# Mutating a minibinder against ribonuclease Z

The target is ribonuclease Z from Enterobacteriaceae.

Target sequence: MPRGADILVHEAVHVPSVAKLADSIGNGKTLAEAIASHHTTIEDVGKIAREAHVKKLVLSHLVPATVTDDVWQQEAMKNYQGPVIVGHDNMTINVP

Starting binder sequence: QLKKRKKLPATLKLLGPAKDDFDRRTFRELELTVNGKTFRFPAASSKSSKALFFDFADDRVTFQAPGKTPTTITIN

Co-folded model of the target and the binder:
């Protein structure tokens, strides 16, 4: 795994929110488990960013879309103390 | 080492579809713009690489998905 990279762009899932959404359609636990198996939990993304010593974390491909930016940041920051950018459509990030 | 002065400020743009896919914020591509040139990369997703690491030097950008060979692009 690269160490000390300037930017990590990572996909993420917020499992409680997926479970809530899946419950609204009558298959919550099974659907949520299936989705989580194909994605990385936001908690683990934070751990990956910390362990790789990246300078900035950018969250892209976020599941589900109903999770607010504050929640994504709070959950990532449980394990990662650097800057966290929550990706938005057509967002421009100055780099490095 | 000395920095090359050939590059302009760079931006990384998150290119997404016109609407969300399955209640998710989906970004299909990343677009790096530097010195009037653009380079496009697959965005991190469950269907491609879940992560992309970017490392910027004065005259190069290196990007890497875990388990894959790094790619280096020279910035003029």
């Amino acid at each position: 795994m690269p160490r000390g990279a300037d930017i990590l762009v990572h996909e993420a899932v917020h499992v409680p929110s997926v479970a809530k959404l899946a419950d609204s359609i009558g298959n919550g636990k099974t659907l949520a488990e299936a989705i989580a198996s194909h994605h990385t939990t936001i908690e683990d993304v934070g751990k990956i960013a910390r362990e790789a010593h990246v300078k900035k974390l950018v969250l892209s491909h976020l599941v589900p879309a109903t999770v607010t930016d504050d929640v994504w940041q709070q959950e990532a920051m449980k394990n990662y103390q650097g800057p966290v950018i929550v990706g938005h459509d057509n967002m421009t990030i100055n780099v490095p | 080492q000395l920095k090359k002065r050939k590059k302009l400020p760079a931006t990384l743009k998150l290119l997404g579809p016109a609407k969300d896919d399955f209640d998710r914020r989906t970004f299909r591509e990343l677009e790096l713009t530097v010195n009037g040139k653009t380079f496009r990369f697959p965005a991190a997703s469950s269907k491609s690489s879940k992560a992309l690491f970017f490392d910027f030097a004065d005259d190069r950008v290196t990007f890497q998905a875990p388990g894959k060979t790094p790619t280096t692009i020279t910035i003029n």

None of these binders has been made or tested, so every structure and binding effect is a prediction.

## Phe22Asp/Leu32Trp/Phe53Leu

How does Phe22Asp/Leu32Trp/Phe53Leu compare with the starting binder? Affinity is expected to stay about the same, so the starting binder remains the parent, the best design so far and the basis of the next variant.

Binder Phe53, on strand 4, rests against target Met1, Pro2, Ala5, Leu8 and Val54, while the smaller leucine keeps only Ala5 and Leu8. Asp22 gives up a loop contact with target Ile35, and Trp32 finds no lasting partner. Together, these losses appear tolerable.

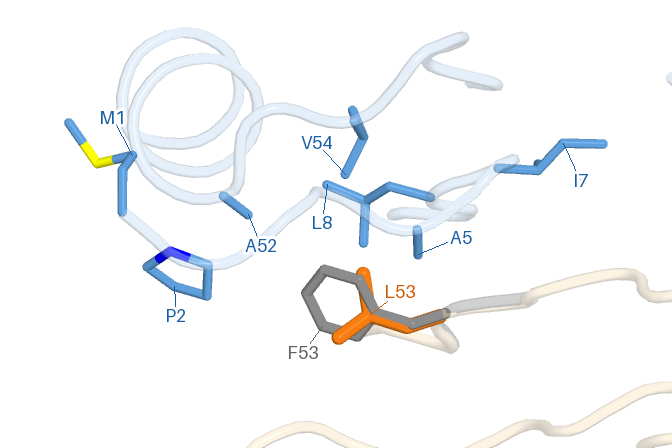
Phe53Leu near target Pro2, Ala5, Leu8 and Val54, with the old side chain gray, the new one orange and target residues blue. Dashes in these pictures mark polar contacts in a single prediction; the description keeps to bonds found in a majority of the models.

## Leu12Phe/Pro17Ile/Phe53Tyr

What does Leu12Phe/Pro17Ile/Phe53Tyr do? Little change in affinity is expected, and the parent stays.

On binder strand 1, residue 12 keeps its backbone hydrogen bond with target Ile93, but its side chain trades Val95 for Ile7. Ile17 settles against target Asp89, which the proline only grazed, and Tyr53 retains most of the phenylalanine's neighbors. Gains and losses may be cancelling.

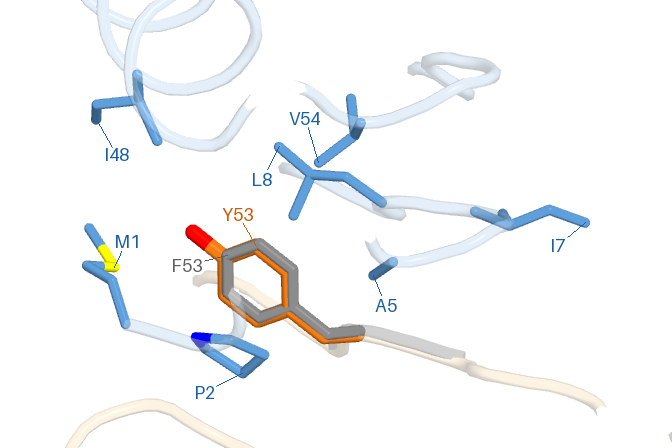
Phe53Tyr beside target Pro2, Ala5, Leu8 and Val54.

## Phe54Ile

What follows from Phe54Ile? This mutation is expected to enhance affinity, and the variant becomes the parent.

Binder residue 54 lies on strand 4 and forms backbone hydrogen bonds with target Asp6 and Ile7. Isoleucine keeps these but loses the ring's contact with Val9, so the contacts alone do not explain the gain. Beta-branched residues favor extended backbones, and isoleucine may steady the paired strand.

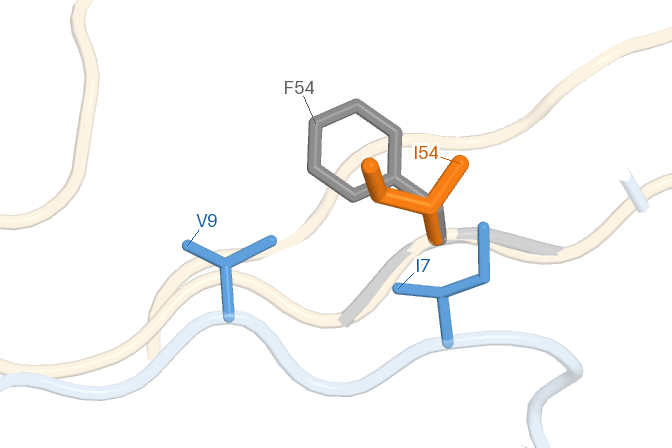
Phe54Ile next to target Ile7 and Val9.

## Leu12Ser/Leu15Thr/Phe56Lys

How does Leu12Ser/Leu15Thr/Phe56Lys fare? It is expected to reduce affinity sharply and is set aside.

The binder shifts on the target. Ser12 holds neither the backbone bond to target Ile93 nor the contact with Val95, and Thr15 loses a faint touch on Asp89 and Asn90. Lys56 still reaches target Val95 and Pro96 but stops lying against Asp6. Putting polar groups beside a nonpolar patch is a plausible cause, though no single mutation can be blamed.

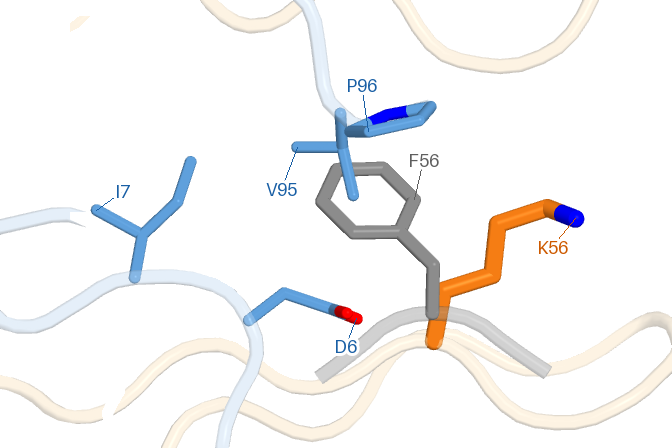
Phe56Lys among target Asp6, Ile7, Val95 and Pro96.

## Phe53Tyr

What does Phe53Tyr do alone? It is expected to leave affinity essentially unchanged, and Phe53 is retained.

The binder's ring still covers target Pro2, Ala5, Leu8 and Val54, losing only Ala52. Elsewhere, binder Thr26 and Ser46 pick up contacts with target His61. The patch seems to accommodate the added hydroxyl without rewarding it.

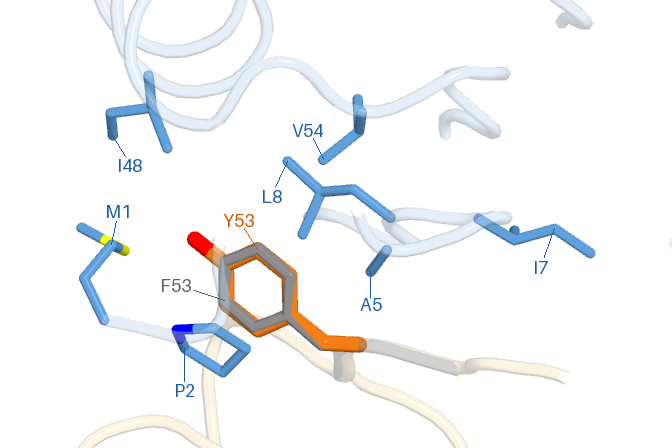
Phe53Tyr with target Met1, Pro2, Ala5, Leu8 and Val54.

## Arg24Asp

What happens when Arg24Asp reverses a charge in a binder loop? No appreciable change in affinity is expected, so the parent stands.

Arg24 hydrogen-bonds to target His61 and leans on His61 and Val63, whereas the shorter aspartate merely brushes His39 and His61. Meanwhile, binder Ala18 gains backbone bonds with target His61 and Leu62. The loop may be adaptable enough to exchange one set of contacts for another.

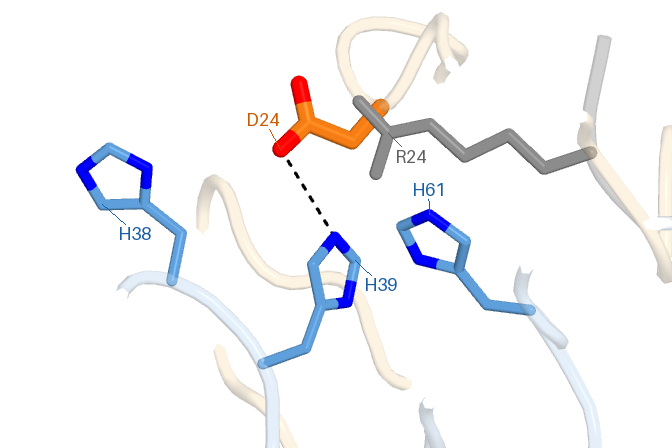
Arg24Asp near target His38, His39 and His61, with the old binder laid onto the new pose.

## Phe56Leu

What is the effect of Phe56Leu? The variant is expected to reduce affinity and is not kept.

On binder strand 4, Phe56 lies across target Asp6, Val95 and Pro96. Leucine preserves the backbone bond to Asp6, but its side chain reaches only Val95, and binder Leu12 loses its own contact with that valine. Hydrophobicity alone seems insufficient here, probably because a broad, flat ring spans the site better.

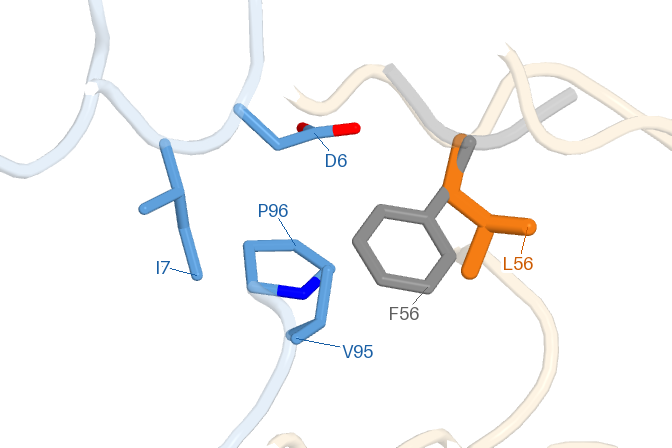
Phe56Leu beside target Asp6, Ile7, Val95 and Pro96.

## Ala10Ser/Leu12Lys/Gln64Val

Where does Ala10Ser/Leu12Lys/Gln64Val leave the binder? This combination is expected to reduce affinity greatly, and the parent is unchanged.

Binder residues 10 and 12 lose their backbone bonds with target Val95 and Ile93 as the binder moves to a different position. Val64 also gives up a marginal contact with target Pro2. A charged lysine in place of the leucine against Val95 is a likely contributor, since burying charge is costly, but it is not tested alone.

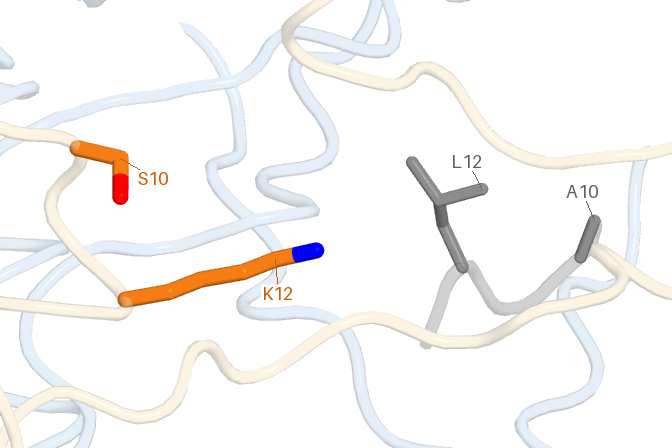
Leu12Lys and Ala10Ser, with the old binder laid onto the new pose and no target residue close enough to draw.

## Ala10Val

How does Ala10Val, on strand 1, compare? Affinity is expected to hold roughly level, and alanine stays.

Val10 only skims target Val95, without the alanine's backbone bond, and binder Lys7 loses its salt bridge with target Asp6. However, binder Leu12 gains contact with target Ile93, and binder Ile54 and Phe56 with Ile7. The extra nonpolar packing may offset the lost polar interactions.

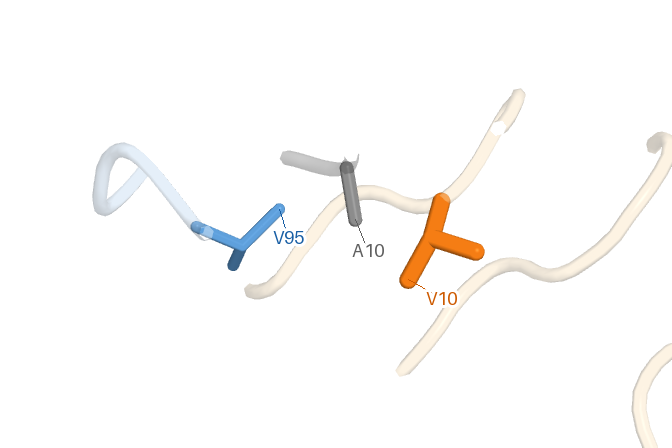
Ala10Val next to target Val95.

## Ala44Pro/Lys50Pro/Ala57Asp

What comes of Ala44Pro/Lys50Pro/Ala57Asp? The set is expected to enhance affinity, and all three mutations pass into the new parent.

No new contact accounts for this. Binder Pro44 sits on target Val9 as alanine did. Pro50 keeps the backbone bonds with target His10 and Glu11 but lacks the lysine's bond to the His38 backbone, and Asp57 makes no steady contact. Proline restricts backbone motion, so the loop may be held nearer its bound shape, although this variant cannot apportion the credit.

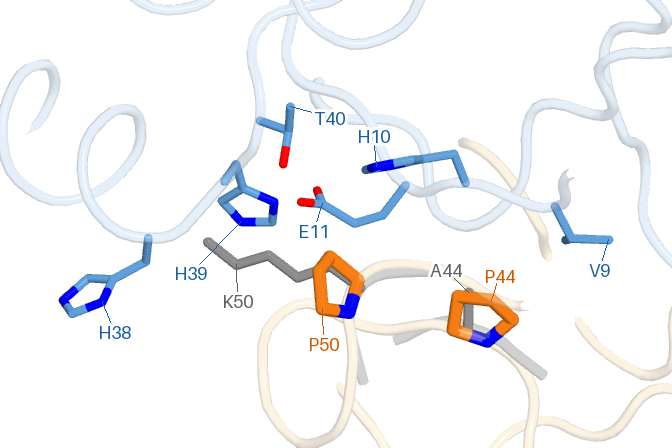
Lys50Pro and Ala44Pro near target Val9, His10, Glu11 and His38.

## Phe56Tyr

What does Phe56Tyr change? The added hydroxyl is expected to reduce affinity, so Phe56 remains.

Binder Tyr56 gains a hydrogen bond to the backbone of target Val95 but no longer rests on Pro96. Binder Lys7 also leaves Pro96, and binder Leu12 moves from Val95 toward Ile7 and Ile93. The new bond apparently fails to repay the disturbed packing. As with leucine, the site seems to prefer the exact fit of phenylalanine.

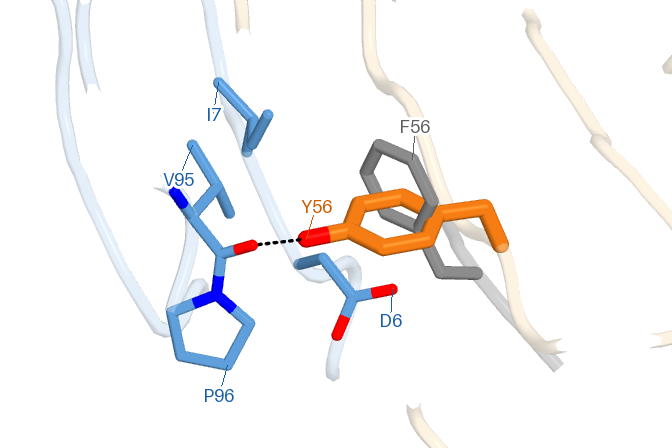
Phe56Tyr among target Asp6, Ile7, Val95 and Pro96.

## Pro9Met/Pro50Tyr/Gln64Leu

How does Pro9Met/Pro50Tyr/Gln64Leu perform? It is expected to have little net effect on affinity and is not carried forward.

Binder Tyr50 keeps the backbone bonds with target His10 and Glu11 and adds packing on His10. Leu64, on strand 5, reaches target Met1 and Pro2, while Met9 only grazes Val95 and Pro96. Against these additions, binder Lys7 loses target Asp6 and Pro96, so the changes may balance.

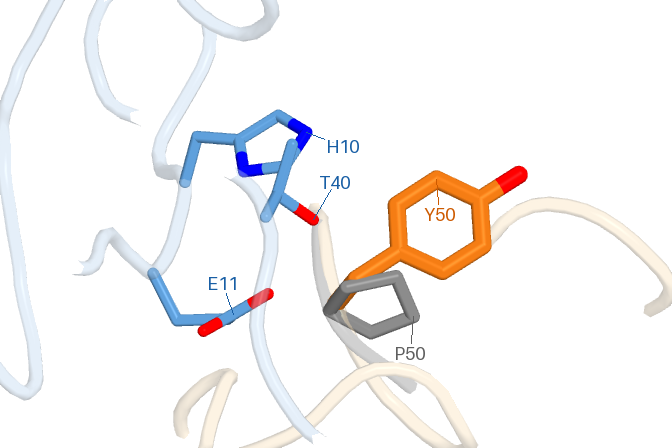
Pro50Tyr beside target His10, Glu11 and Thr40.

## Lys19Arg/Lys37Arg/Gln64Arg

What do the arginines of Lys19Arg/Lys37Arg/Gln64Arg do? Expected affinity is about the same as the parent's, and the parent is kept.

In its binder loop, Lys19 touches target Leu62 and forms a salt bridge with Asp69. Arg19 does neither, despite carrying the same charge. Residue 37 has no stable target partner in either form, and Arg64 meets target Pro2. The salt bridge appears dispensable in this combination.

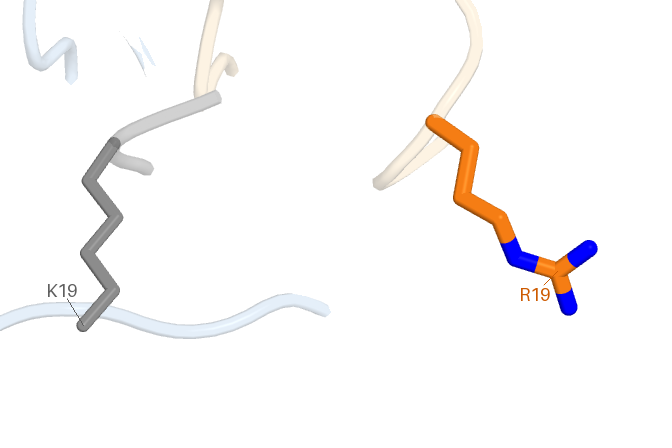
Lys19Arg, with the old binder laid onto the new pose and no target residue near enough to show.

## Leu12Phe

What does Leu12Phe do by itself? It is expected to reduce affinity severely, and Leu12 stays.

The backbone bond with target Ile93 survives, but the binder's ring lies against Val9 and Ile93 instead of Val95. Binder Leu14 loses target Ile93, and binder Phe56 loses Pro96, suggesting that the bulkier residue displaces its neighbors. The same mutation was tolerated earlier alongside Pro17Ile/Phe53Tyr, on a different parent and with the ring against Ile7, so its cost seems to depend on the surroundings.

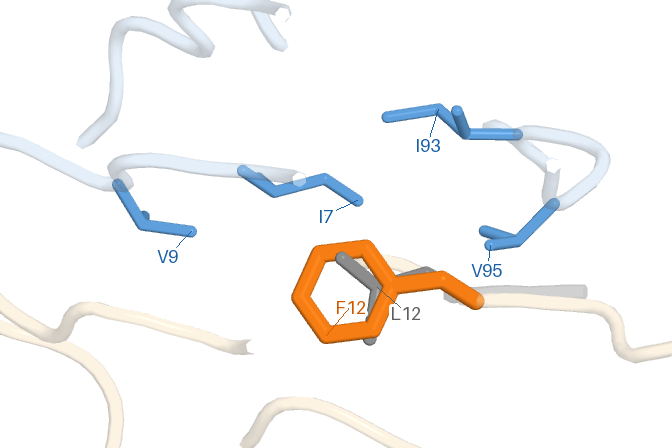
Leu12Phe among target Ile7, Val9, Ile93 and Val95.

## Leu52Glu

How does Leu52Glu, on strand 4, turn out? The mutation is expected to reduce affinity and is dropped.

Binder residue 52 keeps its backbone bond with target Val9, and the visible loss is elsewhere, between binder Leu12 and target Val95. The contacts say little about why. Glutamate may be poorly suited to the nonpolar surroundings of Val9, or may support the binder's strand less well than leucine.

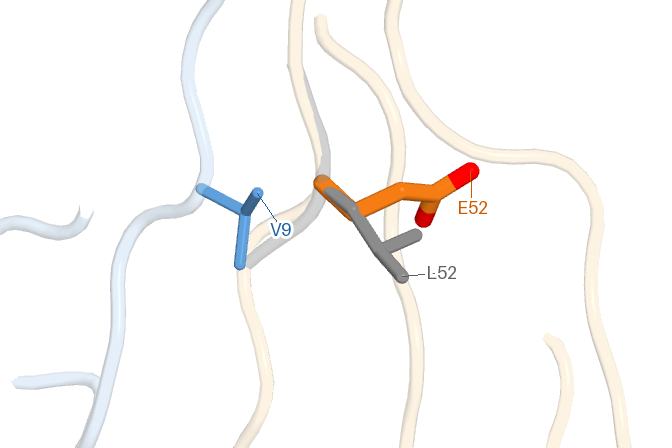
Leu52Glu next to target Val9.

## Pro50Tyr

What does Pro50Tyr do on its own? In isolation it is expected to reduce affinity, so the parent keeps its proline.

Binder Tyr50 again adds packing on target His10 and preserves the backbone bonds with His10 and Glu11, while binder Leu12 loses target Val95. Proline's constraint on the loop may be worth more than the ring's extra contact. If so, Pro9Met and Gln64Leu may have masked that cost in the earlier combination.

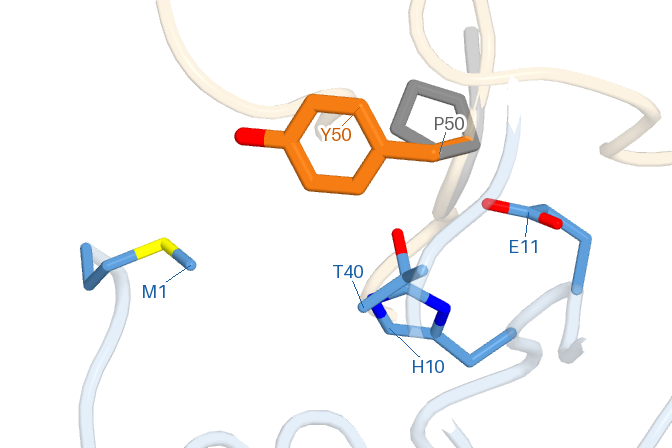
Pro50Tyr near target Met1, His10, Glu11 and Thr40.

## Gly16Ala

What results from adding a methyl group with Gly16Ala? This variant is expected to enhance affinity and takes over as the parent.

In the loop after binder strand 1, glycine hardly reaches target Asp89 and Asn90. Alanine rests against Asp89 and makes a backbone hydrogen bond to Asn90. Binder Arg28 also gains a salt bridge with Asp89, and binder Ser45 and Lys47 form backbone bonds to target His61 and His38. Alanine is less flexible than glycine and may settle the loop against the target.

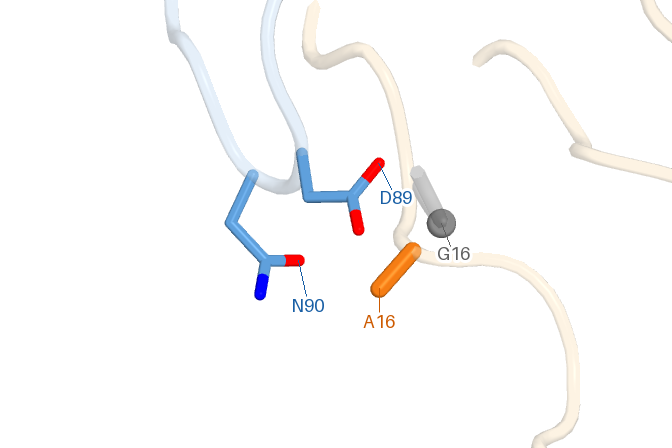
Gly16Ala beside target Asp89 and Asn90.

## Pro44Ala

What happens when Pro44Ala restores the starting residue? The reversion is expected to reduce affinity, and Pro44 is retained.

The binder's proline sits against target Val9 and Glu11, whereas alanine only skims them. Binder Arg28 loses its salt bridge with target Asp89, and binder Asp23 comes close to that like charge. This variant isolates a benefit of Pro44 in the current parent, probably from both its packing and its rigidity.

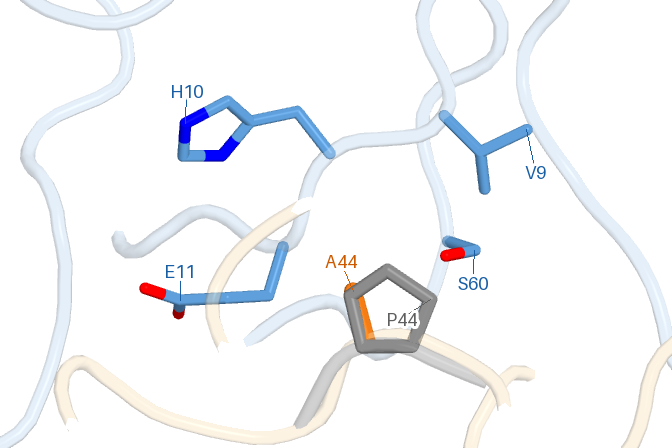
Pro44Ala near target Val9, His10, Glu11 and Ser60.

## Leu12Ser/Arg25His/Arg28Lys

How does Leu12Ser/Arg25His/Arg28Lys compare? It is expected to reduce affinity by a wide margin, and the parent stays.

The binder is displaced, and Ser12 loses target Ile93 and Val95. Lys28 does not keep the salt bridge with target Asp89, while His25 only brushes His61 and Leu62. The mutations are not separated here, but every variant with a polar residue 12 shifts position, which points to that side chain as an anchor.

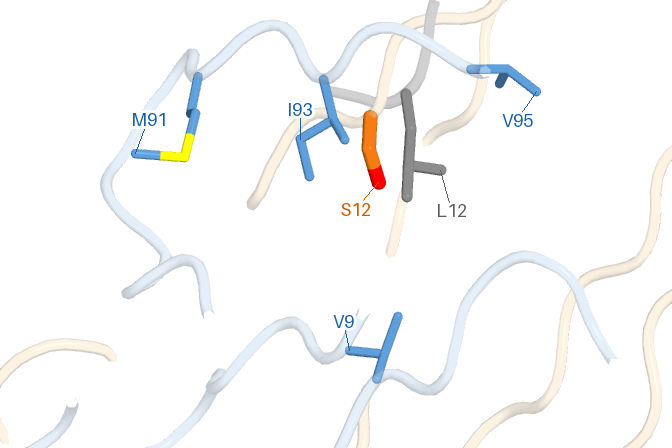
Leu12Ser with target Val9, Met91, Ile93 and Val95.

## The resulting binder

The best design carries Gly16Ala/Ala44Pro/Lys50Pro/Phe54Ile/Ala57Asp. It is expected to enhance affinity greatly over the starting binder, and its interface is predicted with confidence.

Final binder sequence: QLKKRKKLPATLKLLAPAKDDFDRRTFRELELTVNGKTFRFPAPSSKSSPALFIDFDDDRVTFQAPGKTPTTITIN

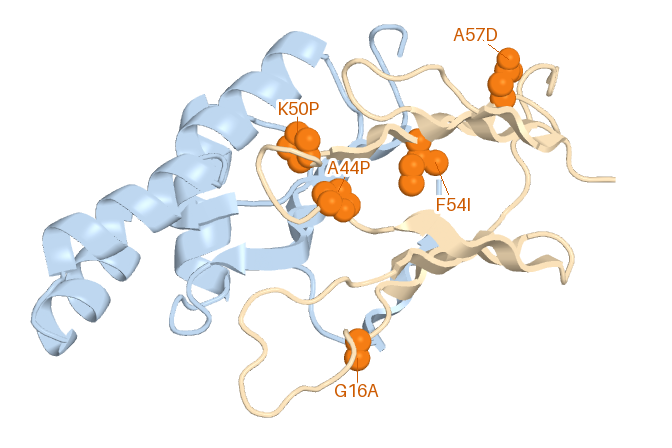
The whole final complex, with the target pale blue, the binder pale orange and side chains that differ from the start as orange spheres.

## What this target wants from a binder

The predictions favor an interface built on backbone pairing. Binder residues 10 to 14 run along target Asn90 to Val95, and binder residues 50 to 56 along target Asp6 to Glu11.

Between these strands, they favor nonpolar side chains of the right shape: Leu12 against target Val95, and Phe56 across Asp6, Val95 and Pro96. Leucine suits binder position 52 better than glutamate, and isoleucine suits 54 better than phenylalanine. Binder Leu14 lies against target Val58, Met91 and Ile93, though it was never varied. Position 53 accepts either phenylalanine or tyrosine.

In the binder's loops, the predictions favor less flexible residues: Ala16 beside target Asp89 and Asn90, and prolines at 44 and 50 along Val9 to Glu11. Binder positions 19, 24 and 64 appear more forgiving.

They disfavor polar residues at binder position 12, and a ring there is risky. They also disfavor leucine or tyrosine at 56, and new contacts that come at the expense of packing around target Val95 and Pro96.